The target was a secreted protein from Paracoccaceae.

Target sequence: MRIAALIALVASPALGADDRPLSAEAFAALTTGRTITYSSGGIYYGTEQYLPGRRVIWTFGDYCQEGRWDARDDMICFTYEDDEAPSCWIFRRRADGLAAWDDDDPEGEPLVSTYQSRAPMACGPEVGV

Starting binder sequence: QPPKPGRSEERKELRAEFKAAYREARELKKSNPSDPSEEQVEEAQQALEEARQRLRQFLREARQR

In silico complex, binder last:
């Protein structure tokens, strides 16, 4: 009579998903001092420089605007100029960067970071040739 | 100098137009098998670039209050 040791490998489920939204502290640690480009499906969305003190400089292309971010619930919310309504995003870490879901489209495809550097952002025709 | 309410609403509208055009361009590019025409993809990409340029121009002019 053989007792096969069925090792009940409970392959459970630490669920692969400590995929929680980034906290304010984690987001700051991953971003401050970097300039990060975001895209989805290979289509450029915009570029954001992250400065100390939760300040940012953002561009949709070649003209920049200044702003700041704060955490709200599980989101990172950006406000640009004094009168801008906040733009809130759920950020998650990925193996090779960041993913960001727009709160206005939380079930849609995220933006992903496609490039980053420590160089300041080159802003607009005012600064370039 | 405090922003004016009309400028804030215009910025919000232009940003929403950019986001909508961006989503359309991404969806056509991502979900297009060979059947959807390259023309549809190109038209969505052009609409995205036009919305981006309108938003960019607005931001430039708003800075020069």
């Amino acid at each position: 009579m053989r007792i096969a040791a069925l090792i009940a490998l409970v392959a459970s489920p630490a669920l692969g998903a400590d995929d929680r939204p980034l906290s304010a502290e984690a987001f700051a640690a991953l971003t401050t001092g970097r300039t990060i480009t975001y895209s989805s499906g290979g289509i450029y969305y915009g570029t954001e420089q992250y400065l100390p003190g939760r300040r940012v400089i953002w561009t949709f292309g070649d003209y920049c605007q200044e702003g700041r971010w704060d955490a709200r619930d599980d989101m990172i919310c950006f406000t640009y100029e004094d009168d801008e309504a906040p733009s809130c995003w759920i950020f998650r870490r990925r193996a090779d960067g960041l993913a960001a879901w727009d709160d206005d489209d939380p079930e849609g495809e995220p933006l992903v970071s496609t490039y980053q550097s420590r160089a300041p952002m080159a802003c607009g025709p005012e600064v370039g040739v | 100098q405090p922003p004016k309410p009309g400028r804030s609403e215009e910025r919000k509208e232009l940003r929403a137009e950019f986001k909508a055009a961006y989503r359309e361009a991404r969806e056509l590019k991502k979900s297009n098998p060979s059947d959807p025409s390259e023309e549809q993809v190109e038209e969505a990409q052009q609409a995205l670039e036009e919305a981006r340029q309108r938003l960019r121009q607005f931001l430039r002019e708003a800075r020069q209050r």

All structures and binding effects described here were computed predictions, not measurements.

## Variant 1

The binder's loop arginine 63, which rested against target Tyr63, was mutated to tyrosine. In essence, the mutation pushed predicted binding upward, and this variant became the parent. The new ring lay against target Glu81, suggesting that a broad aromatic surface suited this site better than a flexible cation.

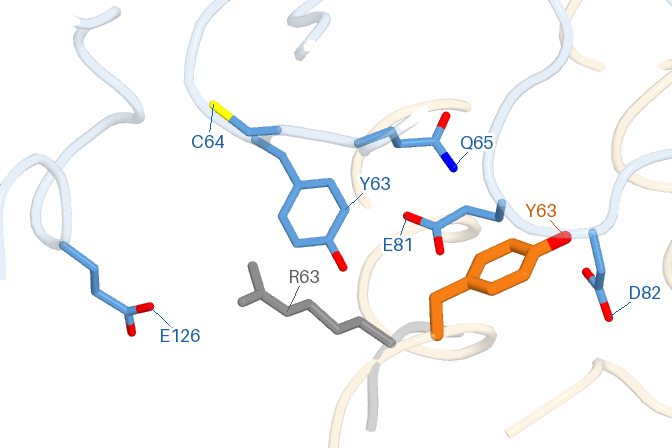
Arginine 63 to tyrosine near target Tyr63, Glu81 and Asp82, with the old side chain gray, the new one orange and target residues blue. Each close-up shows one of several predicted models, with close polar atoms joined by dashes; a bond that most other predictions lack is treated as absent in the text.

## Variant 2

Arginine 15 to lysine altered a helix 1 residue that grazed target Ala85 and Ser87. The mutation was predicted to make the binder engage the target better, and was retained. Lysine kept the charge but only brushed target Ser87, so the contacts did not explain the gain.

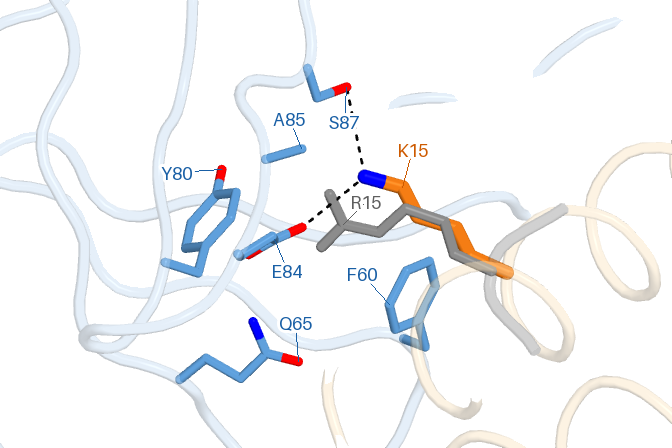
Arginine 15 to lysine near target Ala85 and Ser87.

## Variant 3

Binder tyrosine 63, which lay against target Glu81, was mutated to lysine. Applied to the parent, this yielded a looser predicted binder and was discarded. Lysine touched target Tyr63 and formed a salt bridge with Glu81, but the charge pair apparently could not replace the ring.

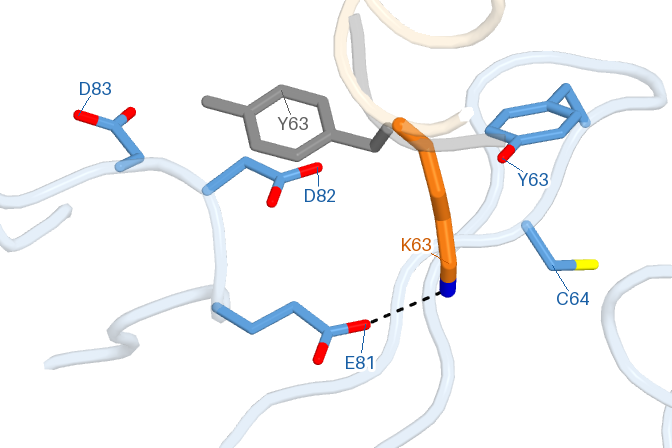
Tyrosine 63 to lysine near target Tyr63 and Glu81.

## Variant 4

This variant combined phenylalanine 18 to tyrosine and tyrosine 22 to phenylalanine in helix 1 with arginine 52 to tyrosine in helix 2. Phe18 had contacted target Tyr45 and Phe60. The other two had hydrogen-bonded to the target backbone, Tyr22 at Ser40 and Ile43, and Arg52 at Tyr44, Tyr45 and Phe60.

On this prediction, the mutations would weaken binding, so the parent stood. Those hydrogen bonds disappeared, while Tyr18 bonded to target Tyr45, and Tyr52 to target Asp62 and Tyr63. Losing the Arg52 bonds was a plausible cause, though not isolated.

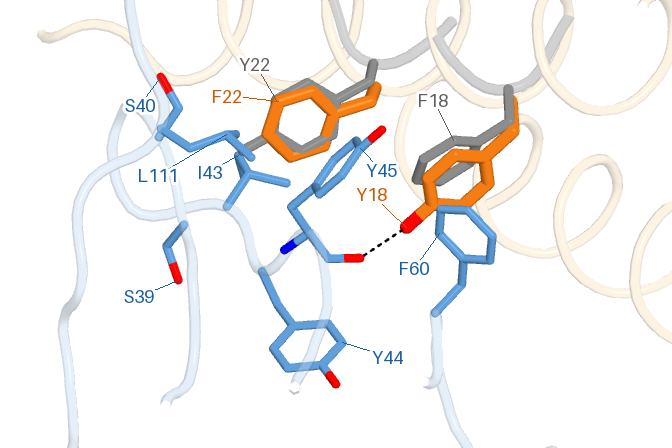
Tyrosine 22 to phenylalanine and phenylalanine 18 to tyrosine near target Ser40, Ile43, Tyr45 and Phe60.

## Variant 5

Helix 1 arginine 23, salt-bridged to target Asp105, was changed to asparagine. The predicted outcome for binding was a decline, and the mutation was dropped. Asparagine made no lasting contact, probably lacking the reach and charge needed for this acidic loop.

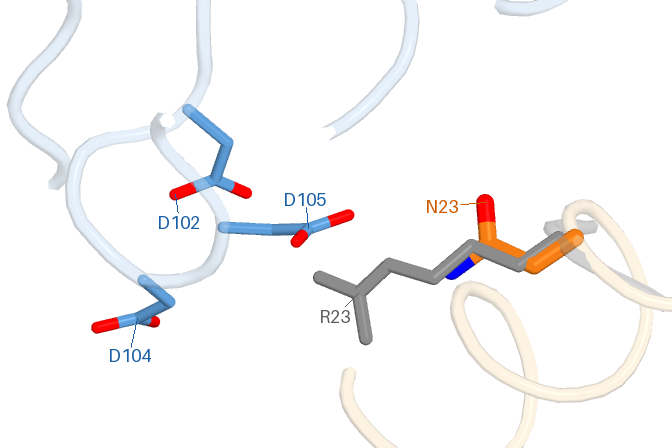
Arginine 23 to asparagine near target Asp102, Asp104 and Asp105.

## Variant 6

Binder phenylalanine 18, seated against target Tyr45 and Phe60, was mutated to methionine. This drove predicted binding sharply downward, and the parent was kept. Methionine touched the same residues, although binder Arg52 lost its packing against target Phe60. A flexible chain probably matched these aromatic neighbors less well than a rigid ring.

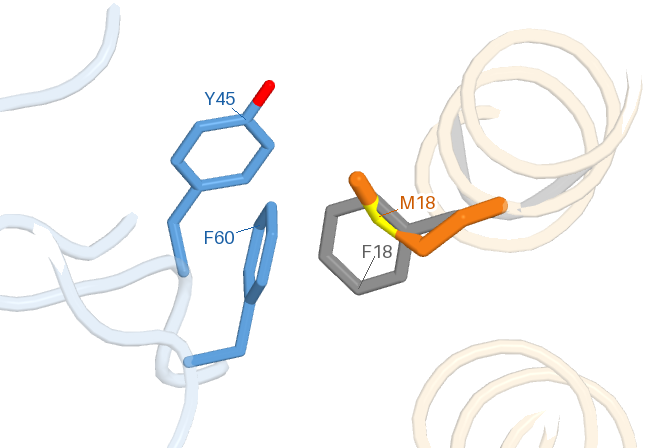
Phenylalanine 18 to methionine near target Tyr45 and Phe60.

## Variant 7

Arginine 56 to asparagine replaced a helix 2 residue that contacted target Phe60 and Gly61 and formed a salt bridge with Asp62. The mutation made the design bind better in the prediction and was carried forward. Asparagine lay against target Phe60 and Asp62 without the bridge. A compact, neutral side chain may have fitted this loop more easily.

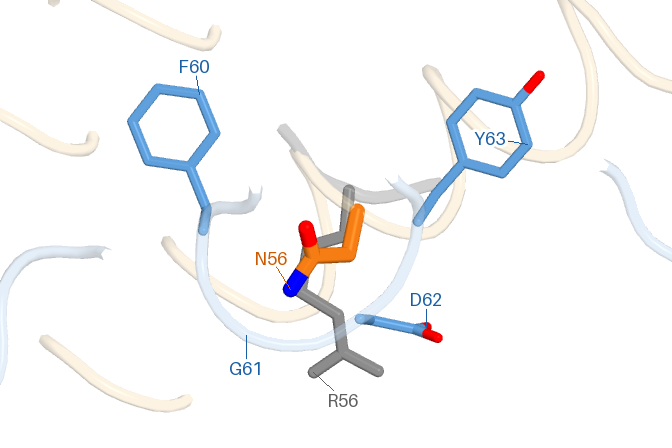
Arginine 56 to asparagine near target Phe60, Gly61 and Asp62.

## Variant 8

Lysine 30 to leucine, arginine 52 to proline, leucine 55 to phenylalanine and tyrosine 63 to valine were introduced together. In helix 1, Lys30 had paired with target Glu109. In helix 2, Arg52 had bonded to the target backbone and Leu55 had touched target Phe60. Binder Tyr63 had contacted target Tyr63, Glu81 and Asp82.

Together they yielded a far looser predicted binder, which was discarded. It could not be placed reliably on the target, leaving its contacts unknown. Proline may have disrupted helix 2, but no single mutation could be blamed.

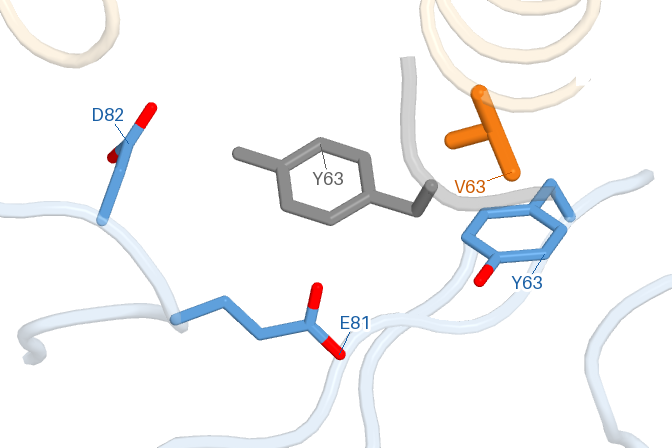
Tyrosine 63 to valine, overlaid on the parent's pose, near target Tyr63, Glu81 and Asp82.

## Variant 9

Helix 1 received three mutations: tyrosine 22 to phenylalanine, arginine 26 to valine and lysine 29 to valine. Tyr22 had bonded to the target backbone at Ser40 and Ile43, Arg26 had touched target Ser40 and Glu109, and Lys29 had bonded to target Gly41.

By this prediction, the combination would strengthen binding, and it became the parent. Phe22 kept most of the ring's packing, Val26 met target Ser40, Ile43 and Glu109, and Val29 made only glancing contact. Nonpolar packing around target Ile43 may have helped.

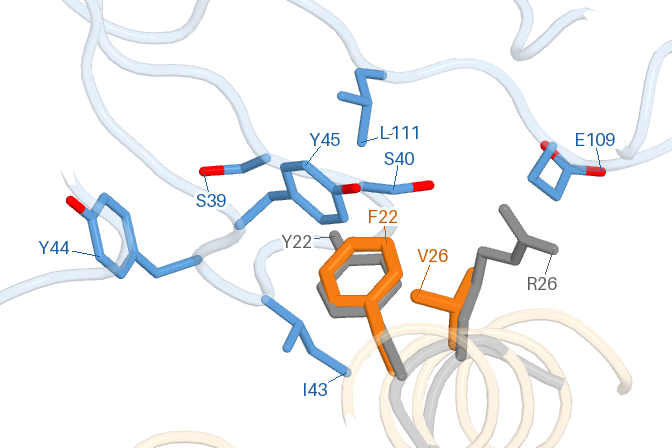
Tyrosine 22 to phenylalanine and arginine 26 to valine near target Ser40, Ile43, Glu109 and Leu111.

## Variant 10

Binder phenylalanine 22, nestled among target Ser40, Ile43, Tyr45 and Leu111, was reverted to tyrosine. The computed outcome for binding was essentially no change, and Phe22 stayed. The backbone hydrogen bonds returned, while binder Val26 lost contact with target Ile43. The hydroxyl thus seemed dispensable, pointing to one or both valines for the preceding gain.

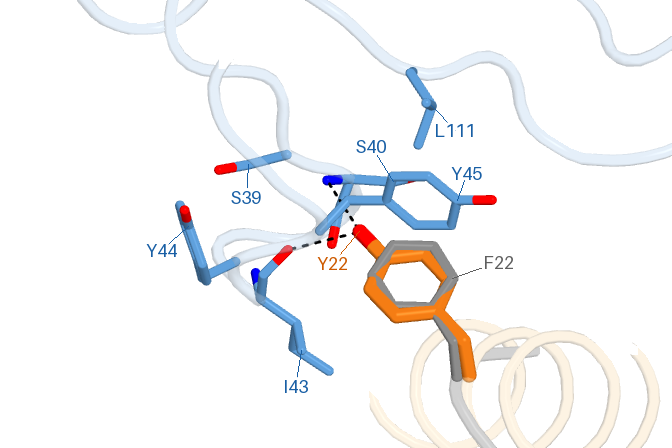
Phenylalanine 22 to tyrosine near target Ser40, Ile43, Tyr45 and Leu111.

## Variant 11

Helix 2 leucine 48, which scarcely reached target Ile43, was mutated to methionine. This moved predicted binding almost nowhere and was not adopted. Methionine settled against target Ile43 and contacts appeared elsewhere, but the extra packing apparently added little.

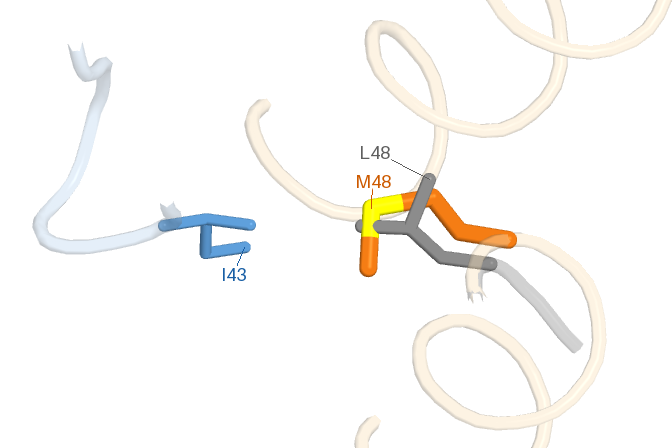
Leucine 48 to methionine near target Ile43.

## Variant 12

Asparagine 56 to glutamine lengthened a binder side chain lying against target Asp62. The variant was predicted to bind much as the parent did, and Asn56 remained. Glutamine hydrogen-bonded to the target backbone at Gly61, Asp62 and Tyr63, a benefit perhaps offset by its greater flexibility.

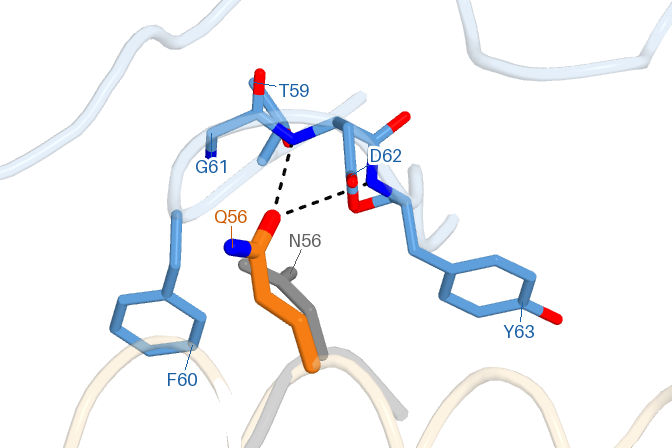
Asparagine 56 to glutamine near target Phe60, Gly61, Asp62 and Tyr63.

## Variant 13

Arginine 11 to glutamine and lysine 19 to tyrosine, both in helix 1, accompanied asparagine 56 to lysine. Arg11 had engaged target Gln65 and Asp83, Lys19 had bridged target Asp102 and Asp104, and Asn56 had touched target Asp62.

Applied to the parent, the set yielded a much looser modelled binder and was rejected. The binder shifted: Gln11 hardly met the target, Tyr19 contacted target Tyr45 and Asp102, and Lys56 lay against target Gly61 and Asp62. The lost salt bridges probably contributed, although the mutations were not separated.

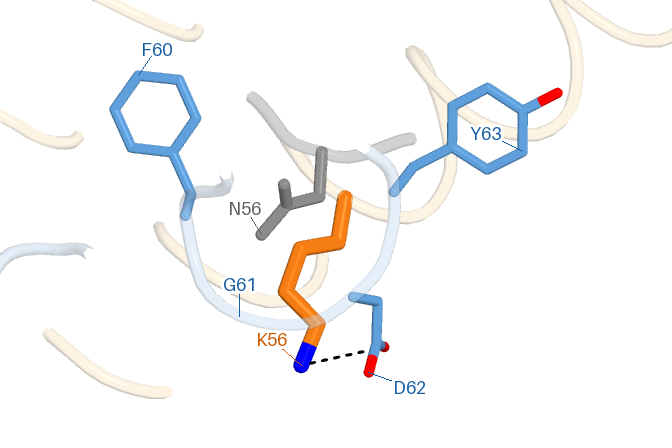
Asparagine 56 to lysine near target Gly61 and Asp62.

## Variant 14

Helix 2 leucine 59, which contacted target Phe60, Tyr63 and Gln65, was mutated to isoleucine. On this prediction, binding would be about the same, so the parent stood. Isoleucine kept target Phe60 and Gln65 but lost Tyr63, suggesting some tolerance for different hydrophobic shapes.

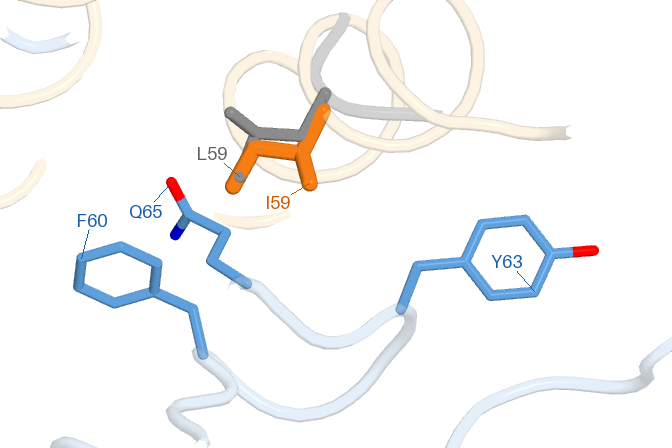
Leucine 59 to isoleucine near target Phe60, Tyr63 and Gln65.

## Variant 15

Binder lysine 19, paired with target Asp102 and Asp104, was changed to arginine. The result was no appreciable change in expected binding, and Lys19 was kept. Arginine preserved the bridge to target Asp102 and exchanged the other for a hydrogen bond to target Tyr45, apparently an even trade.

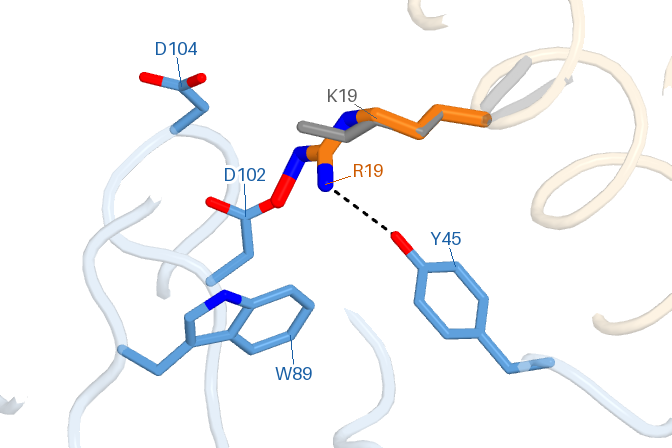
Lysine 19 to arginine near target Tyr45, Asp102 and Asp104.

## Variant 16

Serine 8 to alanine and glutamate 10 to isoleucine in helix 1 were combined with aspartate 35 to glycine in a loop and leucine 59 to methionine. Ser8 had grazed target Glu84, Glu10 and Asp35 had made no stable contact, and Leu59 had touched target Phe60, Tyr63 and Gln65.

Overall, the mutations pushed predicted binding upward and were retained. Ala8 met target Asp82, Met59 contacted target Tyr63 and Gln65, and Ile10 and Gly35 stayed off the interface. Binder Arg7, Arg11 and Lys15 gained polar contacts with target Asp82, Tyr80 and Ser87, respectively. The start of helix 1 may have seated better, but no mutation could be credited alone.

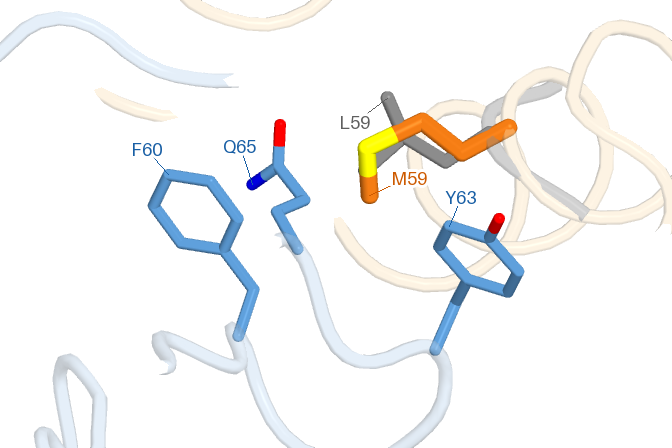
Leucine 59 to methionine near target Phe60, Tyr63 and Gln65.

## Resulting design

Variant 16 was the best design, with far better predicted binding than the starting binder.

Final sequence: QPPKPGRAEIRKELKAEFKAAFREAVELVKSNPSGPSEEQVEEAQQALEEARQRLNQFMREAYQR

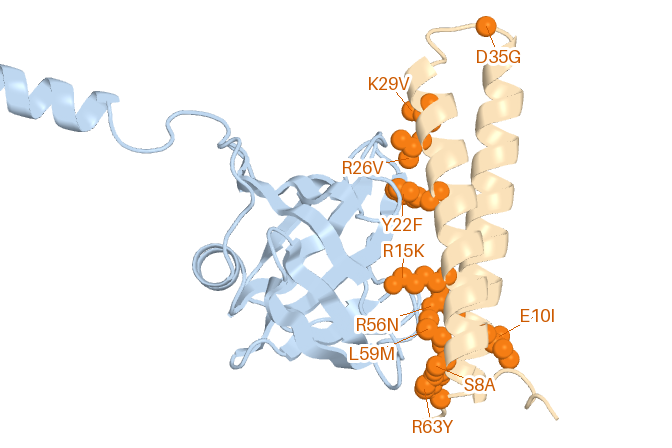
The final complex, with the target pale blue, the binder pale orange and side chains that differ from the start as orange spheres.

The predictions favored an aromatic center flanked by positive charge. In the binder, this meant phenylalanine at 18 against target Tyr45 and Phe60, either phenylalanine or tyrosine at 22, and valines, tested only together, at 26 and 29. Basic residues at 7, 11, 19, 23 and 30 met the target's acidic side chains, with lysine or arginine serving at 19; lysine was preferred at 15. Along helix 2 and beyond, the favored designs kept Arg52 bonded to the target backbone and carried a neutral amide at 56, a hydrophobic residue at 59 and tyrosine at 63.

The predictions argued against methionine at 18, asparagine at 23, arginine at 56 and either arginine or lysine at 63. Less certainly, because the evidence came from combined mutations, they disfavored replacing Arg52 or removing the charges at 11 and 19.